The target is a helix-turn-helix transcriptional regulator from Rhizobiaceae.

Target sequence: MTLTMDIEYFIAWRKRQGLTQEQLAEKILVSLPTVKKWERKARKLPPYIGFLMACVEKGIEPVGKDAMIRVDD

Starting minibinder sequence: MSELERELESIGRDAMDVLNKDLSPEEKKRAASYIGNRAKEIYKKYKNEDDEDDREDVRMAIKAILMFIGYLLSQ

Predicted complex (target, then binder):
Amino acid sequence: MTLTMDIEYFIAWRKRQGLTQEQLAEKILVSLPTVKKWERKARKLPPYIGFLMACVEKGIEPVGKDAMIRVDD
Amino acid sequence: MSELERELESIGRDAMDVLNKDLSPEEKKRAASYIGNRAKEIYKKYKNEDDEDDREDVRMAIKAILMFIGYLLSQ
Repeated sequence: MTLTMDIEYFIAWRKRQGLTQEQLAEKILVSLPTVKKWERKARKLPPYIGFLMACVEKGIEPVGKDAMIRVDD
Repeated sequence: MSELERELESIGRDAMDVLNKDLSPEEKKRAASYIGNRAKEIYKKYKNEDDEDDREDVRMAIKAILMFIGYLLSQ
């Protein structure tokens, strides 16, 4: 049995942070379509979504797209 | 729940536990090493999953863990 976050709670949380879907996507380095799919229930929230949300709350954000490490080798 | 989902849930839980603790510098180094190694193993094992959503979930988890490690060691 998989526990998953209530999407209504996730949407309310995003709005409490003052973030549009696009702004959230940028903060966690996912595409806008991915956030939209989550919120319209076309895609399940990832199992670690609570950790991402906590990072956003504490201001722990990706440095940006150019800070990504190569992991293909 | 798939094996990948279990692993992603587990590393997310470990990271959340560390985030909520008041760790000494030595404990932060140890936690960073542990979580970083787990993230590397998950990436190696699952980076080529057939499902596109699964691949994105894996990449997103790795990015988040690496950011968190940077944060943890900068404290």

All structures and binding outcomes here are computed predictions, with no experiment behind them.

The first design changes A to Y at position 15, in binder helix 1, and is a far poorer predicted binder than its parent, the starting sequence. A15 rests against target F51, whereas the mutant cannot be placed with confidence. The tyrosine ring probably needs more room than this site offers.

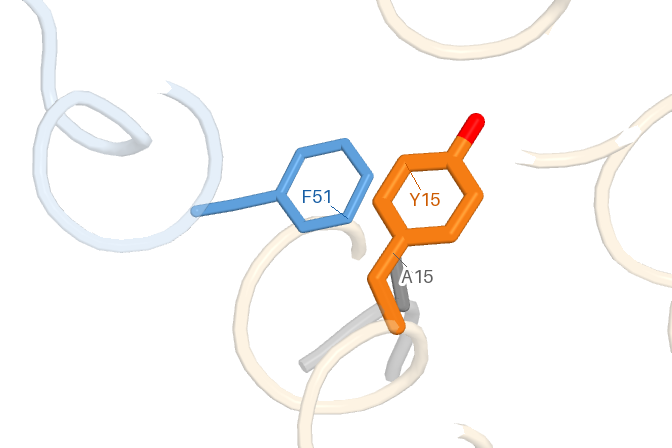
A to Y at position 15 beside target F51, overlaid on the parent's pose, with the old side chain gray, the new one orange and the target blue. These views use one predicted model apiece and draw its polar contacts as dashes; a bond that most other predictions lack is treated as absent in the text.

Two helix 3 mutations, D to F at position 57 and M to A at position 67, together underperform heavily in silico. F57 keeps the backbone hydrogen bond to target Y48 but trades a salt bridge with R43 for packing against K44, P46 and P47. A67 still touches target P62 but no longer E61. Either loss could be responsible.

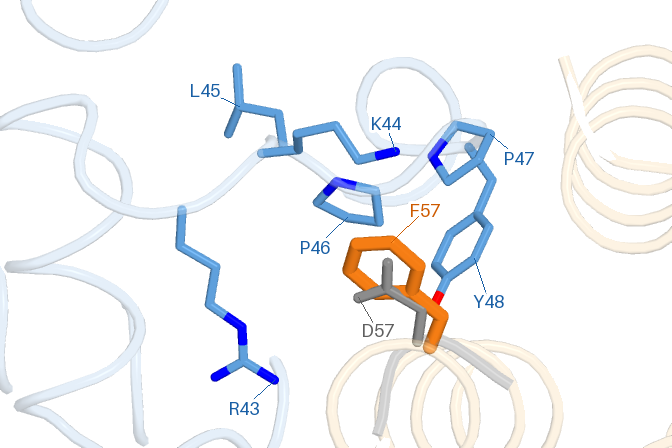
D to F at position 57, with target residues R43 through Y48.

Pairing M to L at position 16 with D to F at position 57 is far inferior by the score. In helix 1, M16 spans target G50, F51 and A54, while the branched leucine reaches only F51. F57 touches target P46 and again gives up the R43 salt bridge, a plausible shared cause for both F57 results.

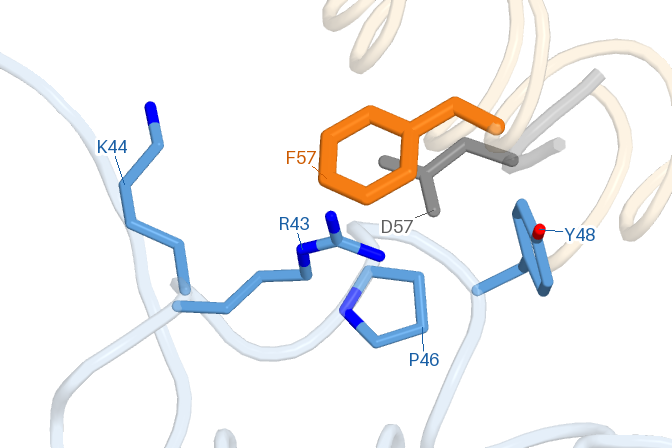
D to F at position 57, with target R43, K44, P46 and Y48.

With E to S at position 5 and Y to I at position 43, the design is a much poorer predicted binder. The short, neutral serine in helix 1 loses the salt bridge to target K44 and only grazes P47. In helix 2, isoleucine fails to keep the tyrosine's contact with target V71. The two effects cannot be separated.

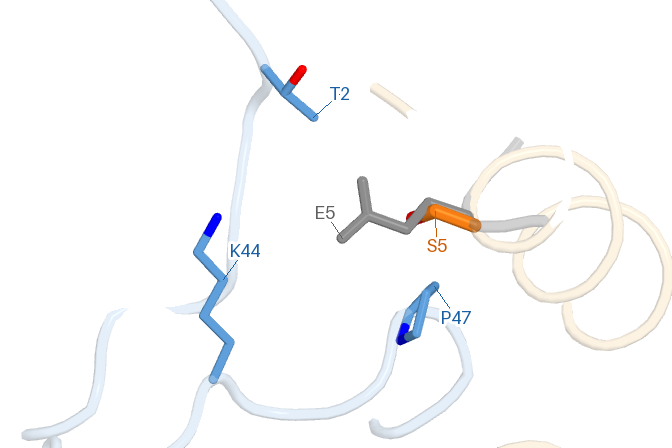
E to S at position 5, with target T2, K44 and P47.

Changing L to Y at position 19 and E to D at position 56 gives a design that underperforms severely in silico. In the parent, L19 in helix 1 lies against target A54 and K58, and E56 in helix 3 forms a hydrogen bond with target T34 and a salt bridge with R43. The mutant has no reliable pose, so crowding by tyrosine and the shorter reach of aspartate remain conjectures.

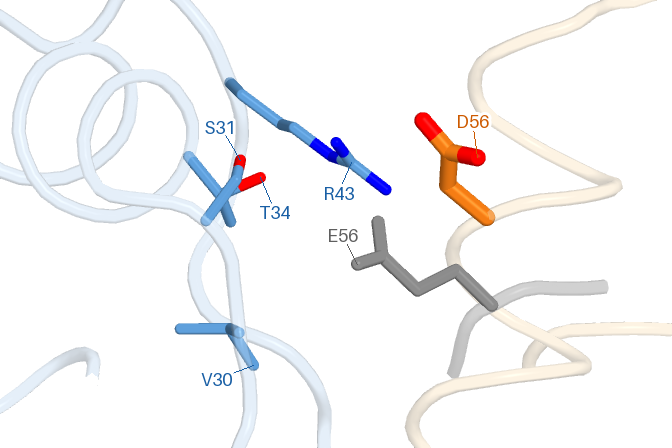
E to D at position 56, with target V30, S31, T34 and R43.

The combination of E to A at position 9 and A to L at position 61 outperforms the parent in silico and replaces it. Position 9, in helix 1, only brushes target P47 before and after. Position 61, in helix 3, keeps its packing and backbone hydrogen bond with target Y48. Leucine may cover that ring more fully, but the unchanged contacts do not show which mutation helps.

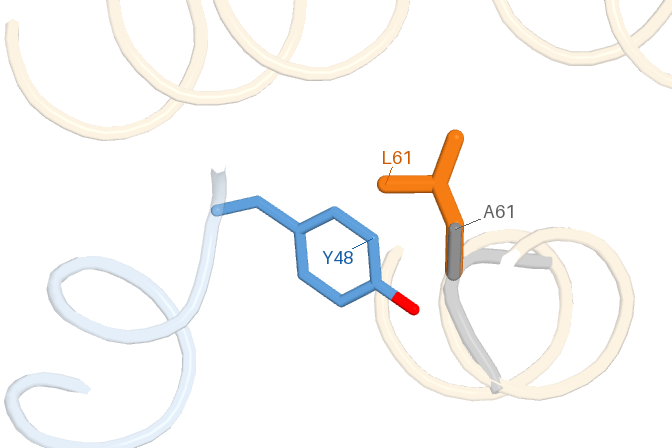
A to L at position 61, with target Y48.

Mutating D to R at position 17 leaves the design level with the parent by the score, and the change is not kept. Neither side chain at this helix 1 site holds a contact with the target, which probably explains why reversing the charge matters so little.

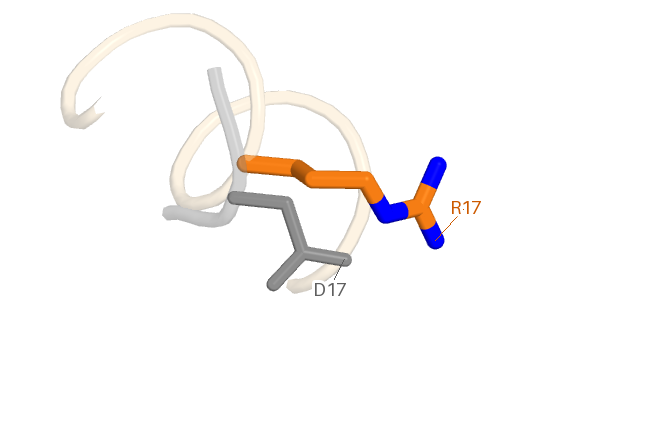
D to R at position 17, with no target residue near enough to draw.

A design carrying L to E at position 61 and F to Y at position 68 is a far poorer predicted binder. These helix 3 residues meet target Y48 and F51, respectively, in the parent, and the mutant's placement is uncertain. Burying a charge or a hydroxyl against these aromatic rings may be costly.

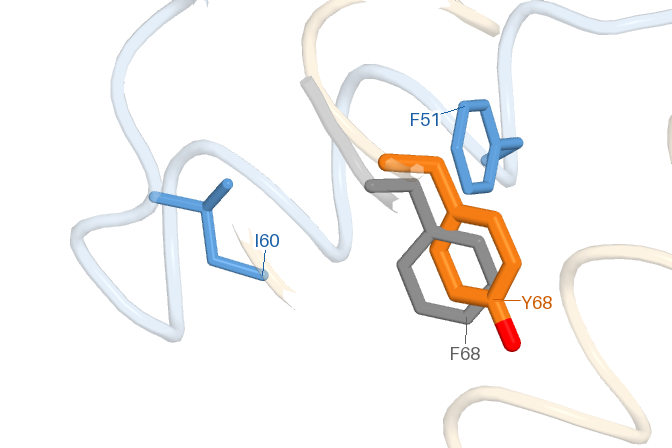
F to Y at position 68, with target F51 and I60.

Introducing E to Y at position 5 and D to W at position 53 makes the design inferior by the score. Y5 contacts target T2 and P47 and hydrogen bonds to the L3 backbone. W53, in helix 3, lies against target K37 and R43 and retains the backbone hydrogen bond to R43. The salt bridges from these positions to K44 and R43 disappear, and the new contacts apparently do not compensate.

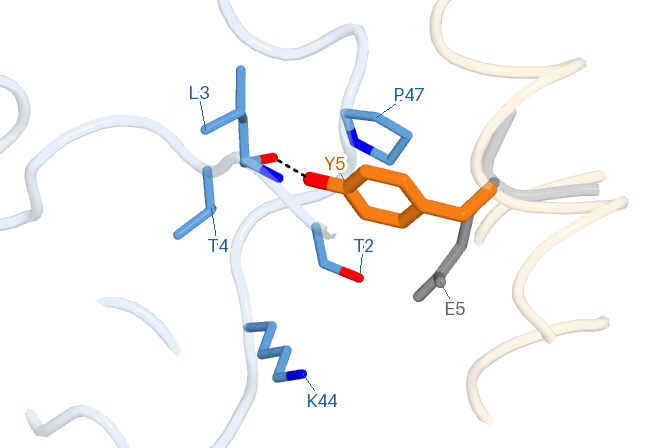
E to Y at position 5, with target T2, L3, T4, K44 and P47.

Two loop mutations, M to S at position 1 and E to A at position 49, perform about as well as the parent in silico and are not adopted. Neither position engages the target steadily in either design. Binder M16 loses its contact with target F51, at no evident cost.

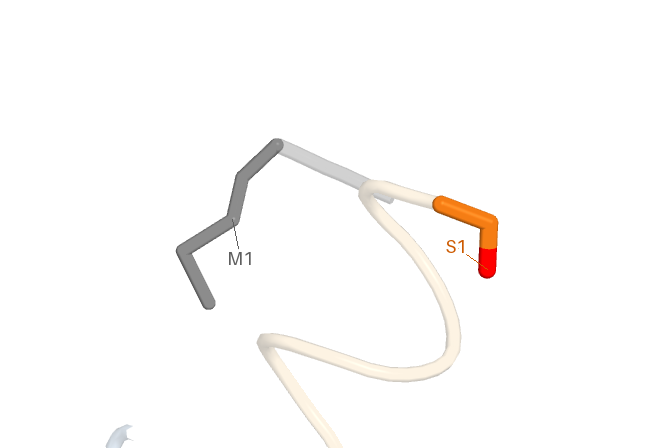
M to S at position 1, with the parent overlaid on the new pose and no target residue close enough to show.

Combining E to D at position 56 with Y to L at position 71, both in helix 3, yields a much poorer predicted binder. D56 preserves the salt bridge to target R43 but loses the hydrogen bond to T34, while L71 still touches target I60. Binder D57 and M67 gain contacts with target P46 and L29, respectively. The shorter acid, the missing aromatic ring or both may outweigh those gains.

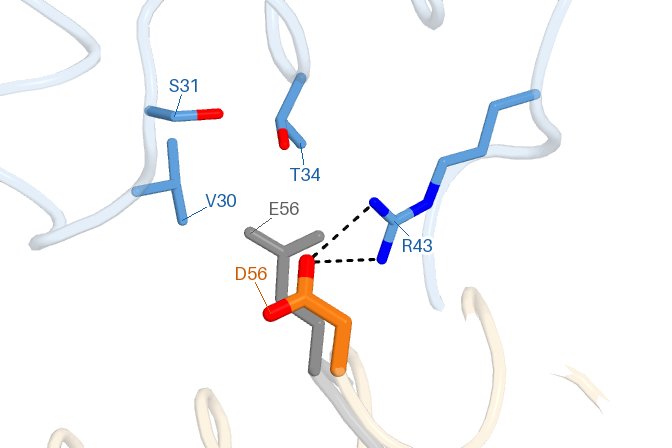
E to D at position 56, with target V30, S31, T34 and R43.

With G to H at position 70 and Y to W at position 71, the design is superior by the score and becomes the parent. H70, like the glycine, makes no lasting target contact, and W71 stays against target I60. The larger ring may bury more surface, and replacing glycine may stabilize helix 3, but neither mutation is tested alone.

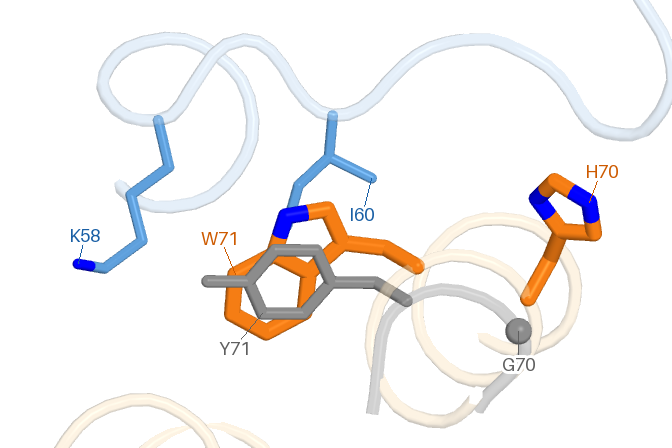
Y to W at position 71 and G to H at position 70, with target K58 and I60.

Together, L to E at position 8 and D to Y at position 57 underperform by a wide margin in silico. The parent's L8, in helix 1, sits against target P47 and Y48, and its D57 pairs with target R43. No dependable pose emerges for the mutant, which adds a charge at a nonpolar contact and removes one from a salt bridge.

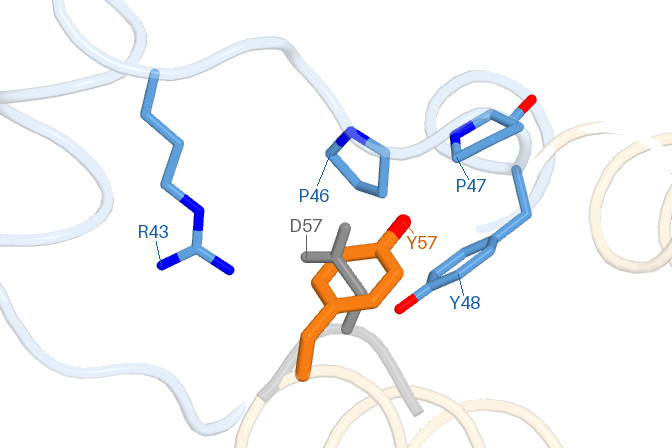
D to Y at position 57, overlaid on the parent's pose, with target R43, P46, P47 and Y48.

The single mutation M to I at position 60, in helix 3, gives a better predicted binder and is carried forward. Methionine touches target V30, W38, P46, Y48 and L52, whereas isoleucine keeps only V30 and Y48. Binder E5 also loses its packing against target P47. The contacts therefore do not explain the gain, although a less flexible side chain may cost less to fix in place.

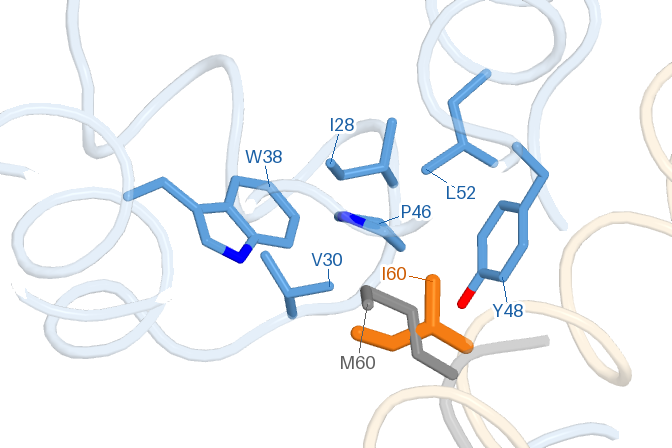
M to I at position 60, with target I28, V30, W38, P46, Y48 and L52.

A design with M to P at position 1 and L to E at position 8 is comparable by the score, so the parent stays. Proline makes only glancing contact with target T2, which binder M1 touches in this parent. E8 keeps the leucine's contacts with target P47 and Y48, and binder E5 regains P47.

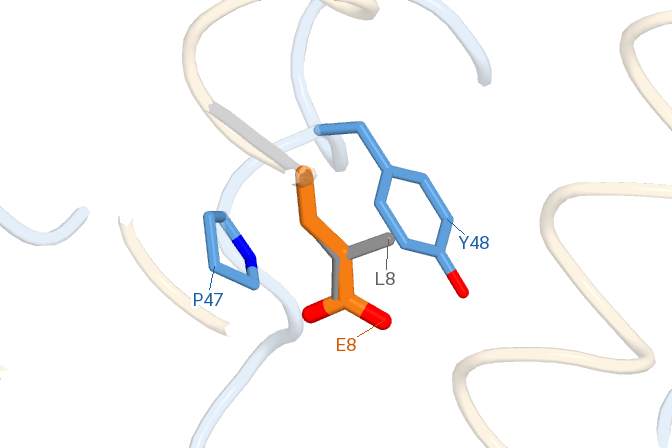
L to E at position 8, with target P47 and Y48.

On its own, L to E at position 8 roughly matches the parent in silico and is not retained. Contacts with target P47 and Y48 persist, perhaps through the glutamate's methylene groups, and binder E5 again reaches P47. This tolerance points to Y57 as the likelier cause of the earlier drop with E8, although the parent has since changed at position 60.

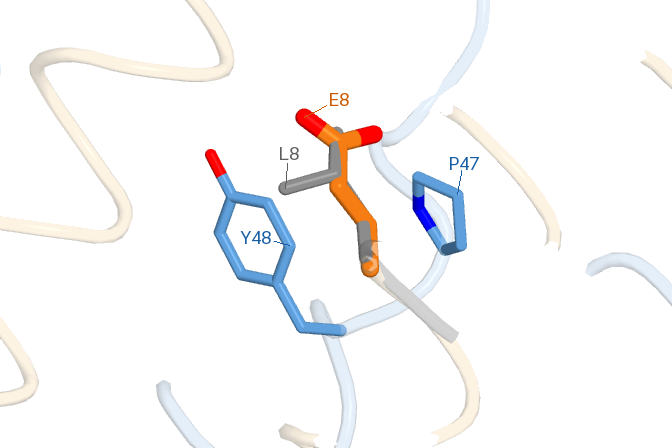
L to E at position 8 as a single mutation, with target P47 and Y48.

The best design overall is a far better predicted binder than the starting sequence, and its interface is modelled with confidence. It carries E to A at position 9, M to I at position 60, A to L at position 61, G to H at position 70 and Y to W at position 71.

Final sequence: MSELERELASIGRDAMDVLNKDLSPEEKKRAASYIGNRAKEIYKKYKNEDDEDDREDVRILIKAILMFIHWLLSQ

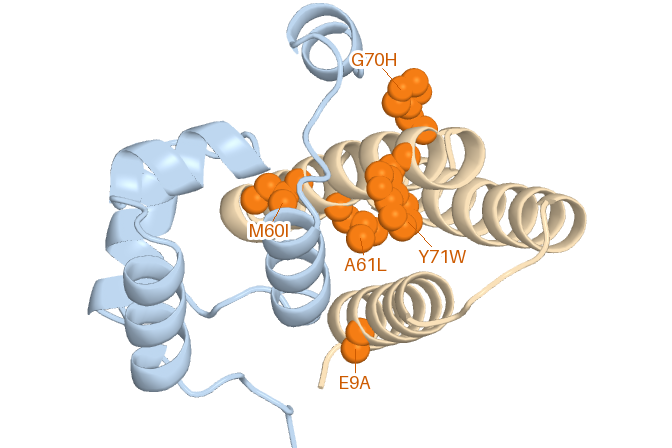
The final complex, with the target pale blue, the binder pale orange and the side chains that differ from the start shown as orange spheres.

The predictions favor a binder that presents a largely hydrophobic face on helices 1 and 3. Binder I60 and L61 cover target Y48, with I60 also reaching target V30. Binder A15, M16, I65 and F68 surround target F51, and binder L19 meets target A54 and K58. A large aromatic residue appears to suit position 71, where tryptophan lies against target K58 and I60, and the neighboring H70 touches target V63 in the final model. Beside this face, the predictions favor acidic side chains: binder E5 for target K44, and binder D53, E56 and D57 for target R43, with glutamate at position 56 long enough to reach target T34.

The clearest thing to avoid is a bulky residue such as tyrosine at binder position 15. Evidence from paired mutations also argues against removing the salt-bridging acids, especially D57, or shortening E56, and against making positions 61 and 68 more polar together. The changes tried at positions 1, 8, 17 and 49 make little difference to predicted binding.